Sequence changes in a nanobody directed at an Acuticoccus S4 domain protein

The target is an RNA-binding S4 domain-containing protein from Acuticoccus.

Target sequence: MADDATGQRLDKWLCYARFAKTRTVAQALVEGGKVRVNRVKITQPSRTVRTDDVLTIRLPRDVRVVRVIGFSDRRVSPAETAALYVILSDDG

Starting nanobody sequence: QVQLQESGGGLVQAGGSLRLSCVASGRTEGLKSMVWFRQAPGKERKFVAAILGDRTRYAESVKGRFTISRDNAKNTVHLQMNSLKPEDTAVYYCHSNDVARWISYWGKGTQVTVSS

The two are predicted to dock like this:
């Protein structure tokens, strides 16, 4: 699997973690200003994300906040996404 | 609905070992991964180790010293911590996602203190 020591491009990570169906959709999310890394809006799809980065991802119907804990070299199954991020949720 | 409980923390001298446990209870069917985090005083909570099935991952700072393992018969995950350093002093939390429900569960934490 991809080595977490080097991190991964934001667009790849979003696609492989199933926040976007394709790399192109992931790139559009990032370029459209829909993604923050550690509270900073990032519009560059090639920006490297690393373990413990917190992502805020604004999707058409929802906003997702996650902490990165892993990387994959391909798009994983829904169950396998549990190895890539931790869900950060508000108290009720 | 789901409860996570850590145990095994304590005070230990540098170079020593501790074994943490995290027991999951309740409706655990949707919990596929178990993750350890730690939070040192005045610092942000940081990733330590994760297990999904038989696959494991470790933070660079703990590779070779810590081992995560799972006992599915007891719904328990362990973190064996060897060659402990003062920098490992923190509250250790276990965590699991239920991705289908988009819910995150956290334990209350267990204190680990490593004296020099």
């Amino acid at each position: 699997m991809a080595d977490d020591a080097t991190g991964q491009r934001l667009d790849k990570w979003l696609c492989y973690a199933r926040f976007a169906k394709t790399r192109t959709v992931a790139q559009a999310l990032v370029e459209g200003g829909k993604v923050r890394v550690n509270r900073v809006k990032i519009t560059q799809p090639s920006r490297t994300v690393r373990t413990d980065d917190v992502l805020t991802i604004r999707l058409p119907r929802d906003v997702r906040v996650v902490r990165v804990i892993g990387f994959s070299d391909r798009r994983v199954s829904p169950a396998e996404t549990a190895a890539l991020y931790v869900i950060l949720s508000d108290d009720g | 609905q789901v409860q996570l409980q850590e145990s095994g923390g304590g005070l230990v001298q540098a170079g020593g070992s501790l074994r943490l446990s995290c027991v999951a209870s309740g409706r655990t069917e949707g919990l596929k991964s178990m993750v350890w985090f730690r939070q040192a005083p005045g610092k942000e909570r940081k990733f330590v180790a994760a297990i999904l099935g038989d696959r494991t991952r470790y933070a660079e700072s703990v590779k070779g010293r810590f081992t995560i393992s799972r006992d599915n018969a007891k719904n328990t995950v362990h973190l064996q911590m060897n060659s402990l350093k003062p920098e490992d002093t923190a509250v250790y939390y276990c965590h699991s996602n239920d991705v289908a429900r988009w819910i995150s569960y956290w334990g209350k934490g267990t204190q680990v203190t490593v004296s020099s």

All structures and effects on binding described here are computed, not measured.

Step 1. With I to Y at position 103, in CDR3, the binder is expected to hold the target about as tightly as the starting sequence does. The isoleucine only grazes target I87, and the tyrosine grazes I87 and D91, so the larger ring appears to find little to rest against. The starting sequence remains the parent sequence, the best design so far, in which the next change is made.

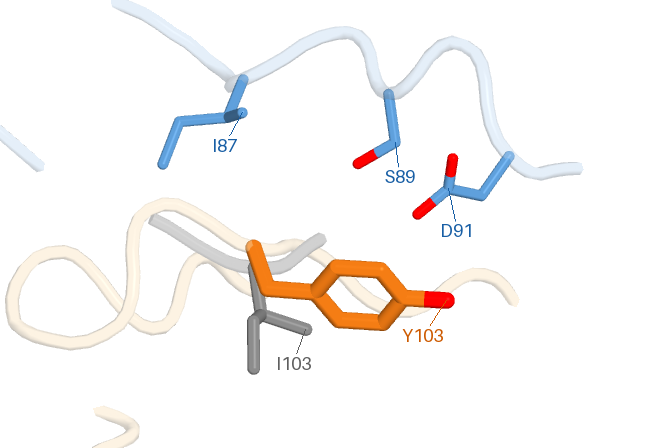
I to Y at position 103, with the old side chain in gray, the new one in orange and target I87, S89 and D91 in blue. Throughout, dashed lines are the polar contacts of just the one model drawn; the discussion ignores those that don't recur across predictions.

Step 2. For R to I at position 55, in CDR2, predicted binding moves in neither direction. The arginine forms a salt bridge with target E80, whereas the isoleucine makes no lasting contact, which suggests that this ion pair contributes little overall. The parent sequence keeps R55.

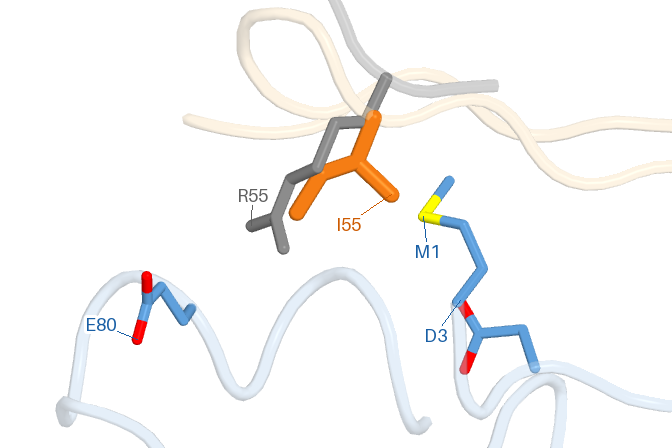
R to I at position 55, with target M1, D3 and E80.

Step 3. S to A at position 33, in CDR1, gives a predicted gain in binding. The serine lies against target A82 and hydrogen-bonds to its backbone. The alanine packs against E80, A82 and A83 in the same helix, and the backbones of binder K32 and A33 both hydrogen-bond to that of target A79. A plain methyl group probably fits this alanine-rich surface better than a hydroxyl does, although binder F37 and F47 give up some contacts. A33 enters the parent sequence.

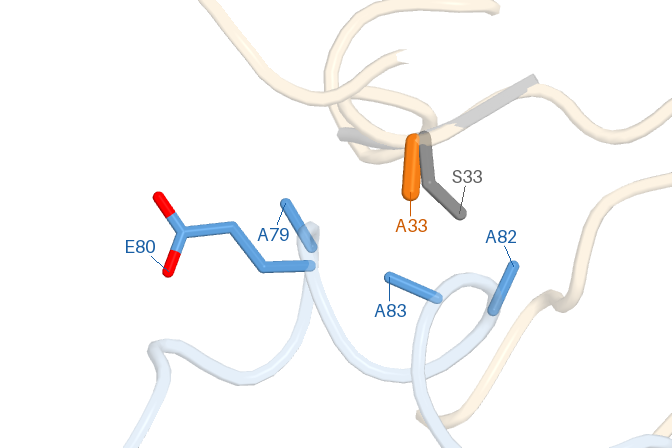
S to A at position 33, with the earlier binder overlaid on the new pose beside target A79, E80, A82 and A83.

Step 4. After I to L at position 103, the modelled interface is much less stable. Both isomers only brush target I87, so the local contacts do not explain the result. Farther away, binder K32 and A33 lose their backbone hydrogen bonds to target A79, and A33 leaves target E80, which may point to an indirect effect on CDR1. The change is not kept.

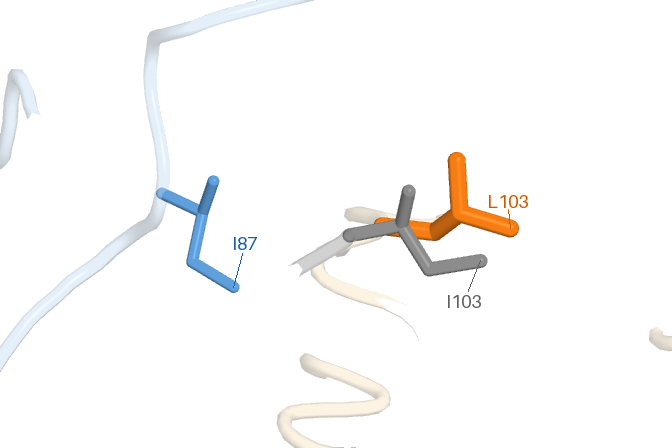
I to L at position 103, with target I87.

Step 5. In this model, L to F at position 52, in CDR2, leaves binding much as it is. Both side chains lie against target E80 and A83, so the ring reaches no new partner. Binder R57 gains contact with target G70, while binder A33 and V99 lose contact with target A83 and T81, respectively. The parent sequence is unchanged.

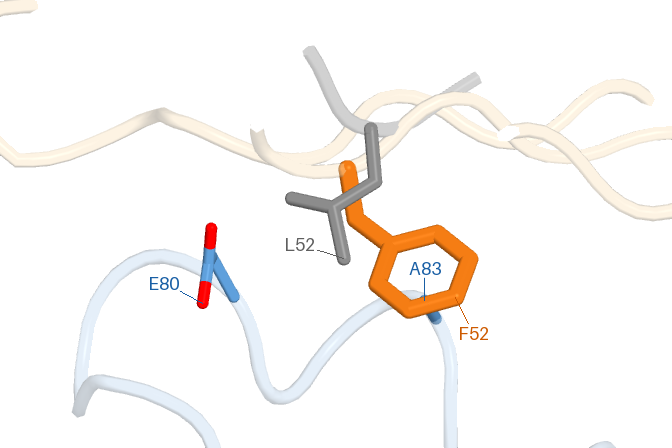
L to F at position 52, with target E80 and A83.

Step 6. One would expect the variant with D to S at position 54 to bind about as tightly as the parent sequence. Neither residue at this CDR2 position stays in contact with the target, which probably explains why removing the negative charge matters so little. D54 stays.

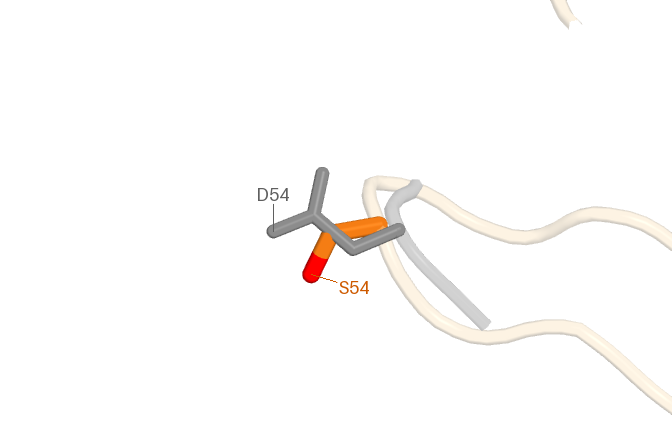
D to S at position 54, with no target residue near enough to be drawn.

Step 7. With W to R at position 102, in CDR3, predicted binding falls steeply. The tryptophan rests on a largely nonpolar patch formed by target F19, R64, V66, Y85 and I87. The arginine trades this packing for a salt bridge to target D62 and brings its positive charge close to that of target R64. The binder shifts, and CDR1 loses its backbone bonds to target A79. An ion pair seems a poor substitute for the broad indole ring, and W102 is retained.

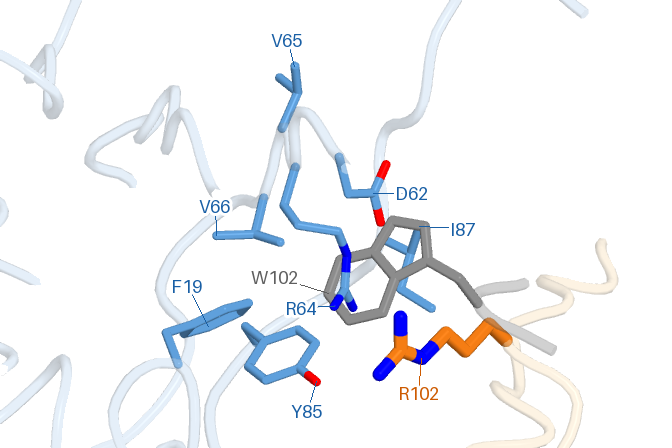
W to R at position 102, with target F19, D62, R64, V66, Y85 and I87.

Step 8. I to H at position 103 is computed to be neutral for binding. In place of a glancing contact with target I87, the histidine hydrogen-bonds to target D90, and binder W102 gains a hydrogen bond to target S89. Such bonds to a polar loop may do little more than replace bonds to water. The parent sequence keeps I103.

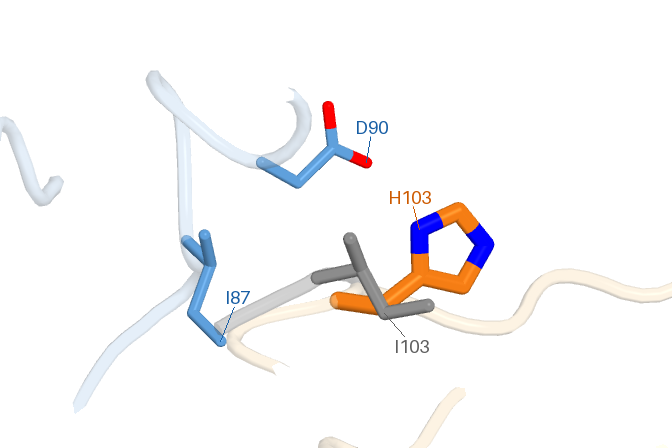
I to H at position 103, with target I87 and D90.

Step 9. The interface after W to S at position 102 is predicted to be far less stable. The variant cannot be placed reliably on the target, so no new contacts can be described. Serine is presumably too small and polar to cover the patch around target F19, V66 and Y85. Together with step 7, this suggests that losing the ring is costly even without charge repulsion. The change is dropped.

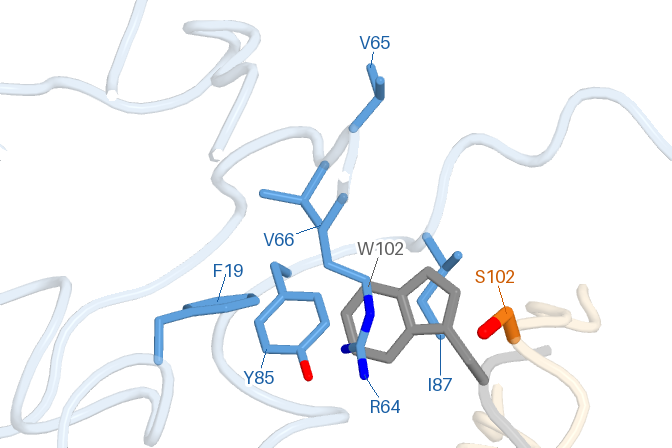
W to S at position 102, with target F19, R64, V66, Y85 and I87.

Step 10. L to R at position 52 appears to leave the modelled binder no better or worse at binding. The arginine preserves the leucine's packing against target E80 and A83, adds V76, and forms salt bridges with D3 and E80. It also approaches target R74, and this repulsion, with the cost of stripping water from charged groups, may cancel the benefit. The change is not carried forward.

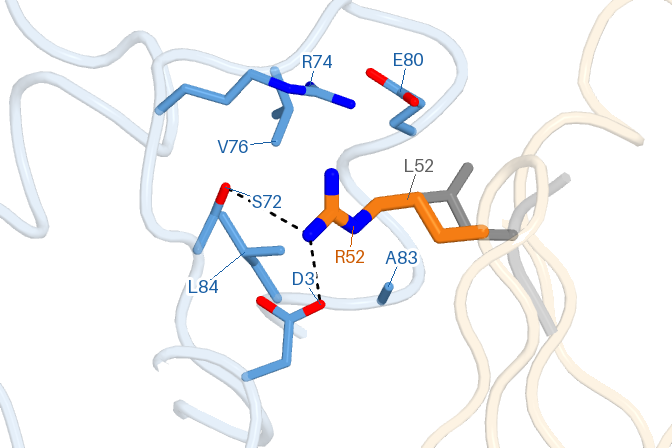
L to R at position 52, with target D3, R74, V76, E80 and A83.

Step 11. The variant with N to Q at position 97, in CDR3, is expected to bind more tightly than the parent sequence. The asparagine hydrogen-bonds to target T81 and the Y85 backbone and touches A82 and I87. Longer by one methylene, the glutamine bonds to the backbone of both Y85 and I87 and packs against V86 and I87, so its reach seems better matched to this target strand. Binder F37, K46 and F47 gain contact with target R67, D52 and T51, respectively, although the CDR1 backbone bonds to target A79 are lost. Q97 joins A33 in the parent sequence.

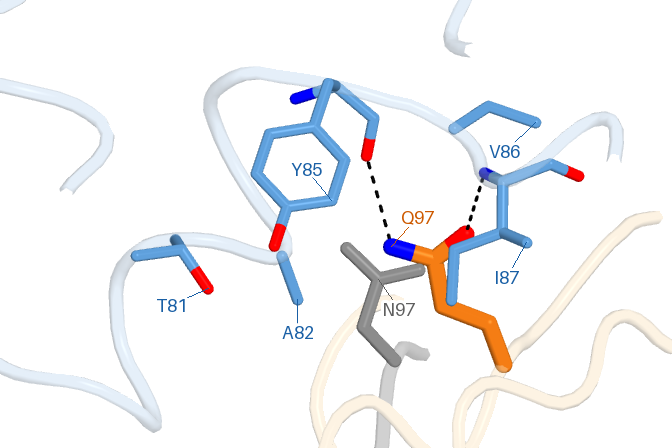
N to Q at position 97, with target T81, A82, Y85, V86 and I87.

Step 12. V to S at position 99, in CDR3, moves predicted binding downward. The valine sits against target A82, whereas the serine hydrogen-bonds to T81 and Y85. Framework contacts with target T51, D52 and I69 are also lost. The new polar bonds apparently do not repay the missing packing, and V99 stays.

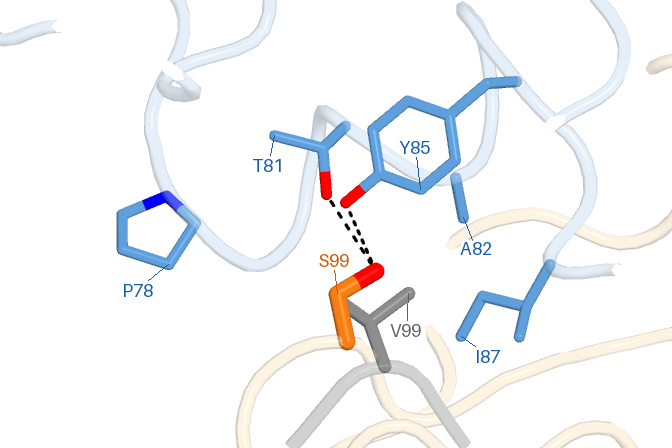
V to S at position 99, with target P78, T81, A82, Y85 and I87.

Step 13. S to M at position 104, in CDR3, gives a large computed loss of binding. The serine touches target I87 and hydrogen-bonds to its backbone. The methionine spreads over target I87, L88 and D90 and makes a backbone hydrogen bond with D90, but has no hydroxyl to bond to the strand. Binder R57 and W106 also lose contact with target G70 and V86, respectively. The site seems to suit a small polar residue, and S104 is retained.

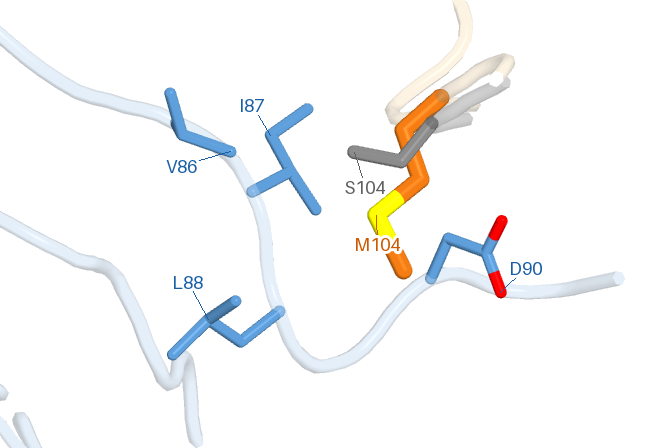
S to M at position 104, with target V86, I87, L88 and D90.

Step 14. After V to Y at position 99, the modelled interface is much less stable. The tyrosine lies against target P78 and T81 instead of A82. Binder A33 also loses its contact with A82, while binder V35 and F47 come away from target I69 and T51, respectively. The ring may be too bulky to let the binder sit closely, and the change is dropped.

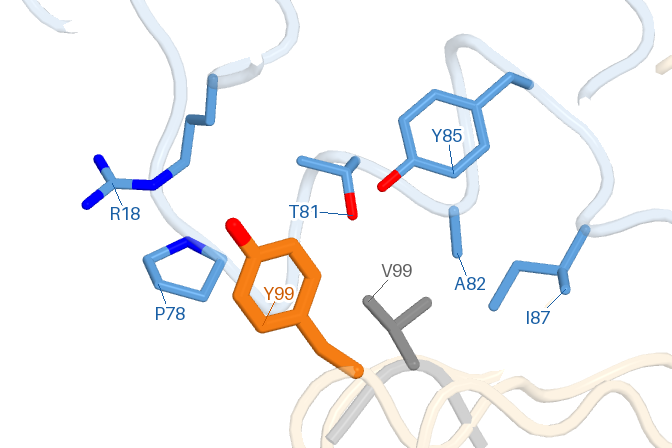
V to Y at position 99, with target R18, P78, T81, A82, Y85 and I87.

Step 15. In this model, I to F at position 103 leaves the binder worse at binding. Like the isoleucine, the phenylalanine only skims target I87, and the contacts offer no explanation for the loss. The parent sequence is unchanged.

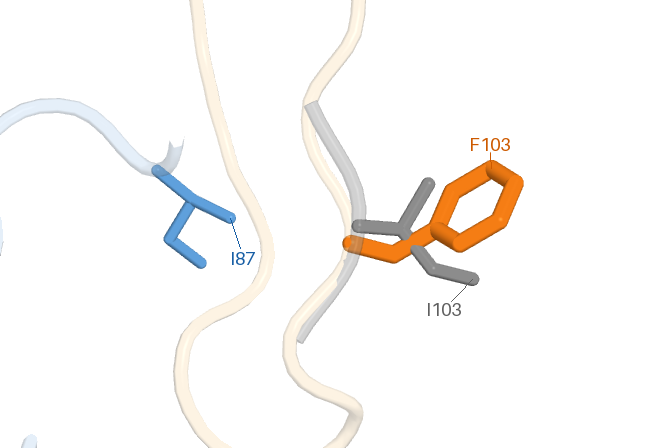
I to F at position 103, with target I87.

Step 16. L to F at position 52, now made alongside Q97, is expected to tighten binding. The ring keeps the leucine's contacts with target E80 and A83 and extends to A79. Binder R57 gains a hydrogen bond to the target A5 backbone, and binder W102 bonds to target S89 and packs against D90. The same change is neutral in step 5, whose parent sequence differs only at position 97, so Q97 may seat the binder where the ring can cover more of the helix. F52 enters the parent sequence.

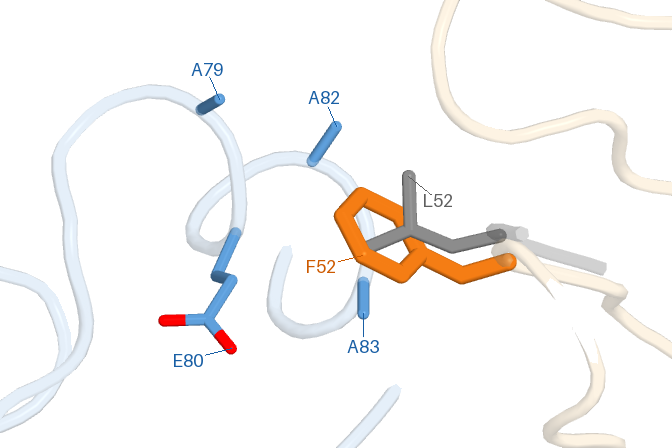
L to F at position 52, with target A79, E80, A82 and A83.

Step 17. With R to K at position 55, predicted binding stays about level. The arginine pairs with target E80 but also lies near the positive charge of target R74, while the lysine holds no steady contact. Attraction and repulsion may roughly balance here, and the salt bridge again seems dispensable. R55 is retained.

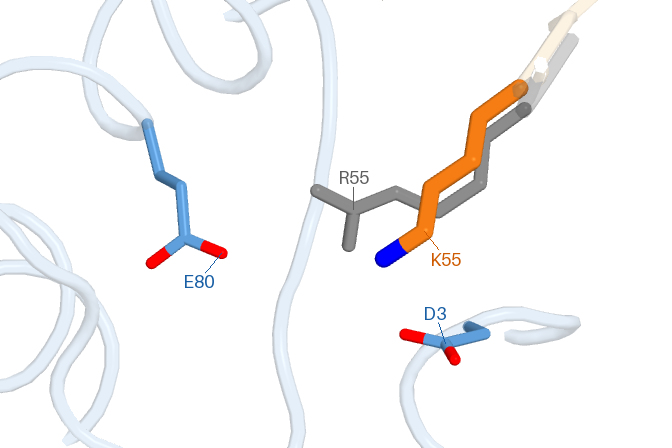
R to K at position 55, with target D3 and E80.

The best design overall is that of step 16, which combines S to A at position 33, L to F at position 52 and N to Q at position 97. It is predicted to bind far better than the starting sequence, and its interface is modelled with confidence.

Final nanobody sequence: QVQLQESGGGLVQAGGSLRLSCVASGRTEGLKAMVWFRQAPGKERKFVAAIFGDRTRYAESVKGRFTISRDNAKNTVHLQMNSLKPEDTAVYYCHSQDVARWISYWGKGTQVTVSS

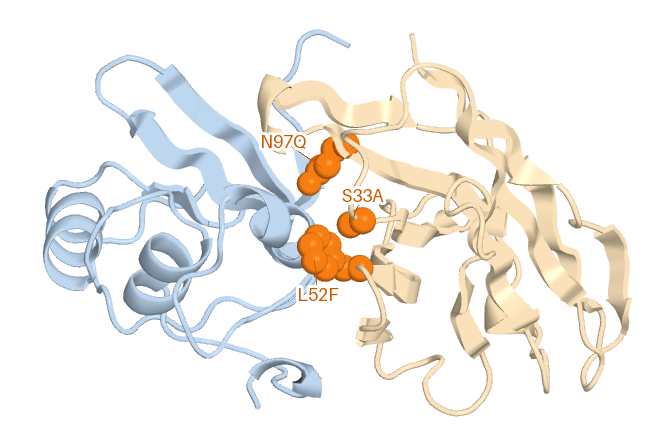
The whole final complex, with the target in pale blue, the binder in pale orange and the side chains that differ from the start as orange spheres.

The predictions favor a binder that engages both the target strand from Y85 to I87 and the helix from P78 to A83. At the strand, they favor tryptophan at binder position 102 to cover the nonpolar patch, with glutamine at 97 and a small serine at 104 to bond to the target backbone. At the helix, they favor compact nonpolar side chains, alanine at 33 and valine at 99, and phenylalanine at 52 when Q97 is present. Binder V35, F37, F47 and R57 extend the interface around target I69, although no step tests them.

Changes to avoid, on these predictions, are a charged or small residue at binder position 102, a long nonpolar one at 104, and a small polar or bulky aromatic one at 99. Position 103 calls for caution despite its slight contact, since tyrosine and histidine are tolerated but leucine and phenylalanine are not. Adding or removing salt bridges to target E80 makes little predicted difference, so close packing and bonds to the target backbone appear to count for more than charge pairing.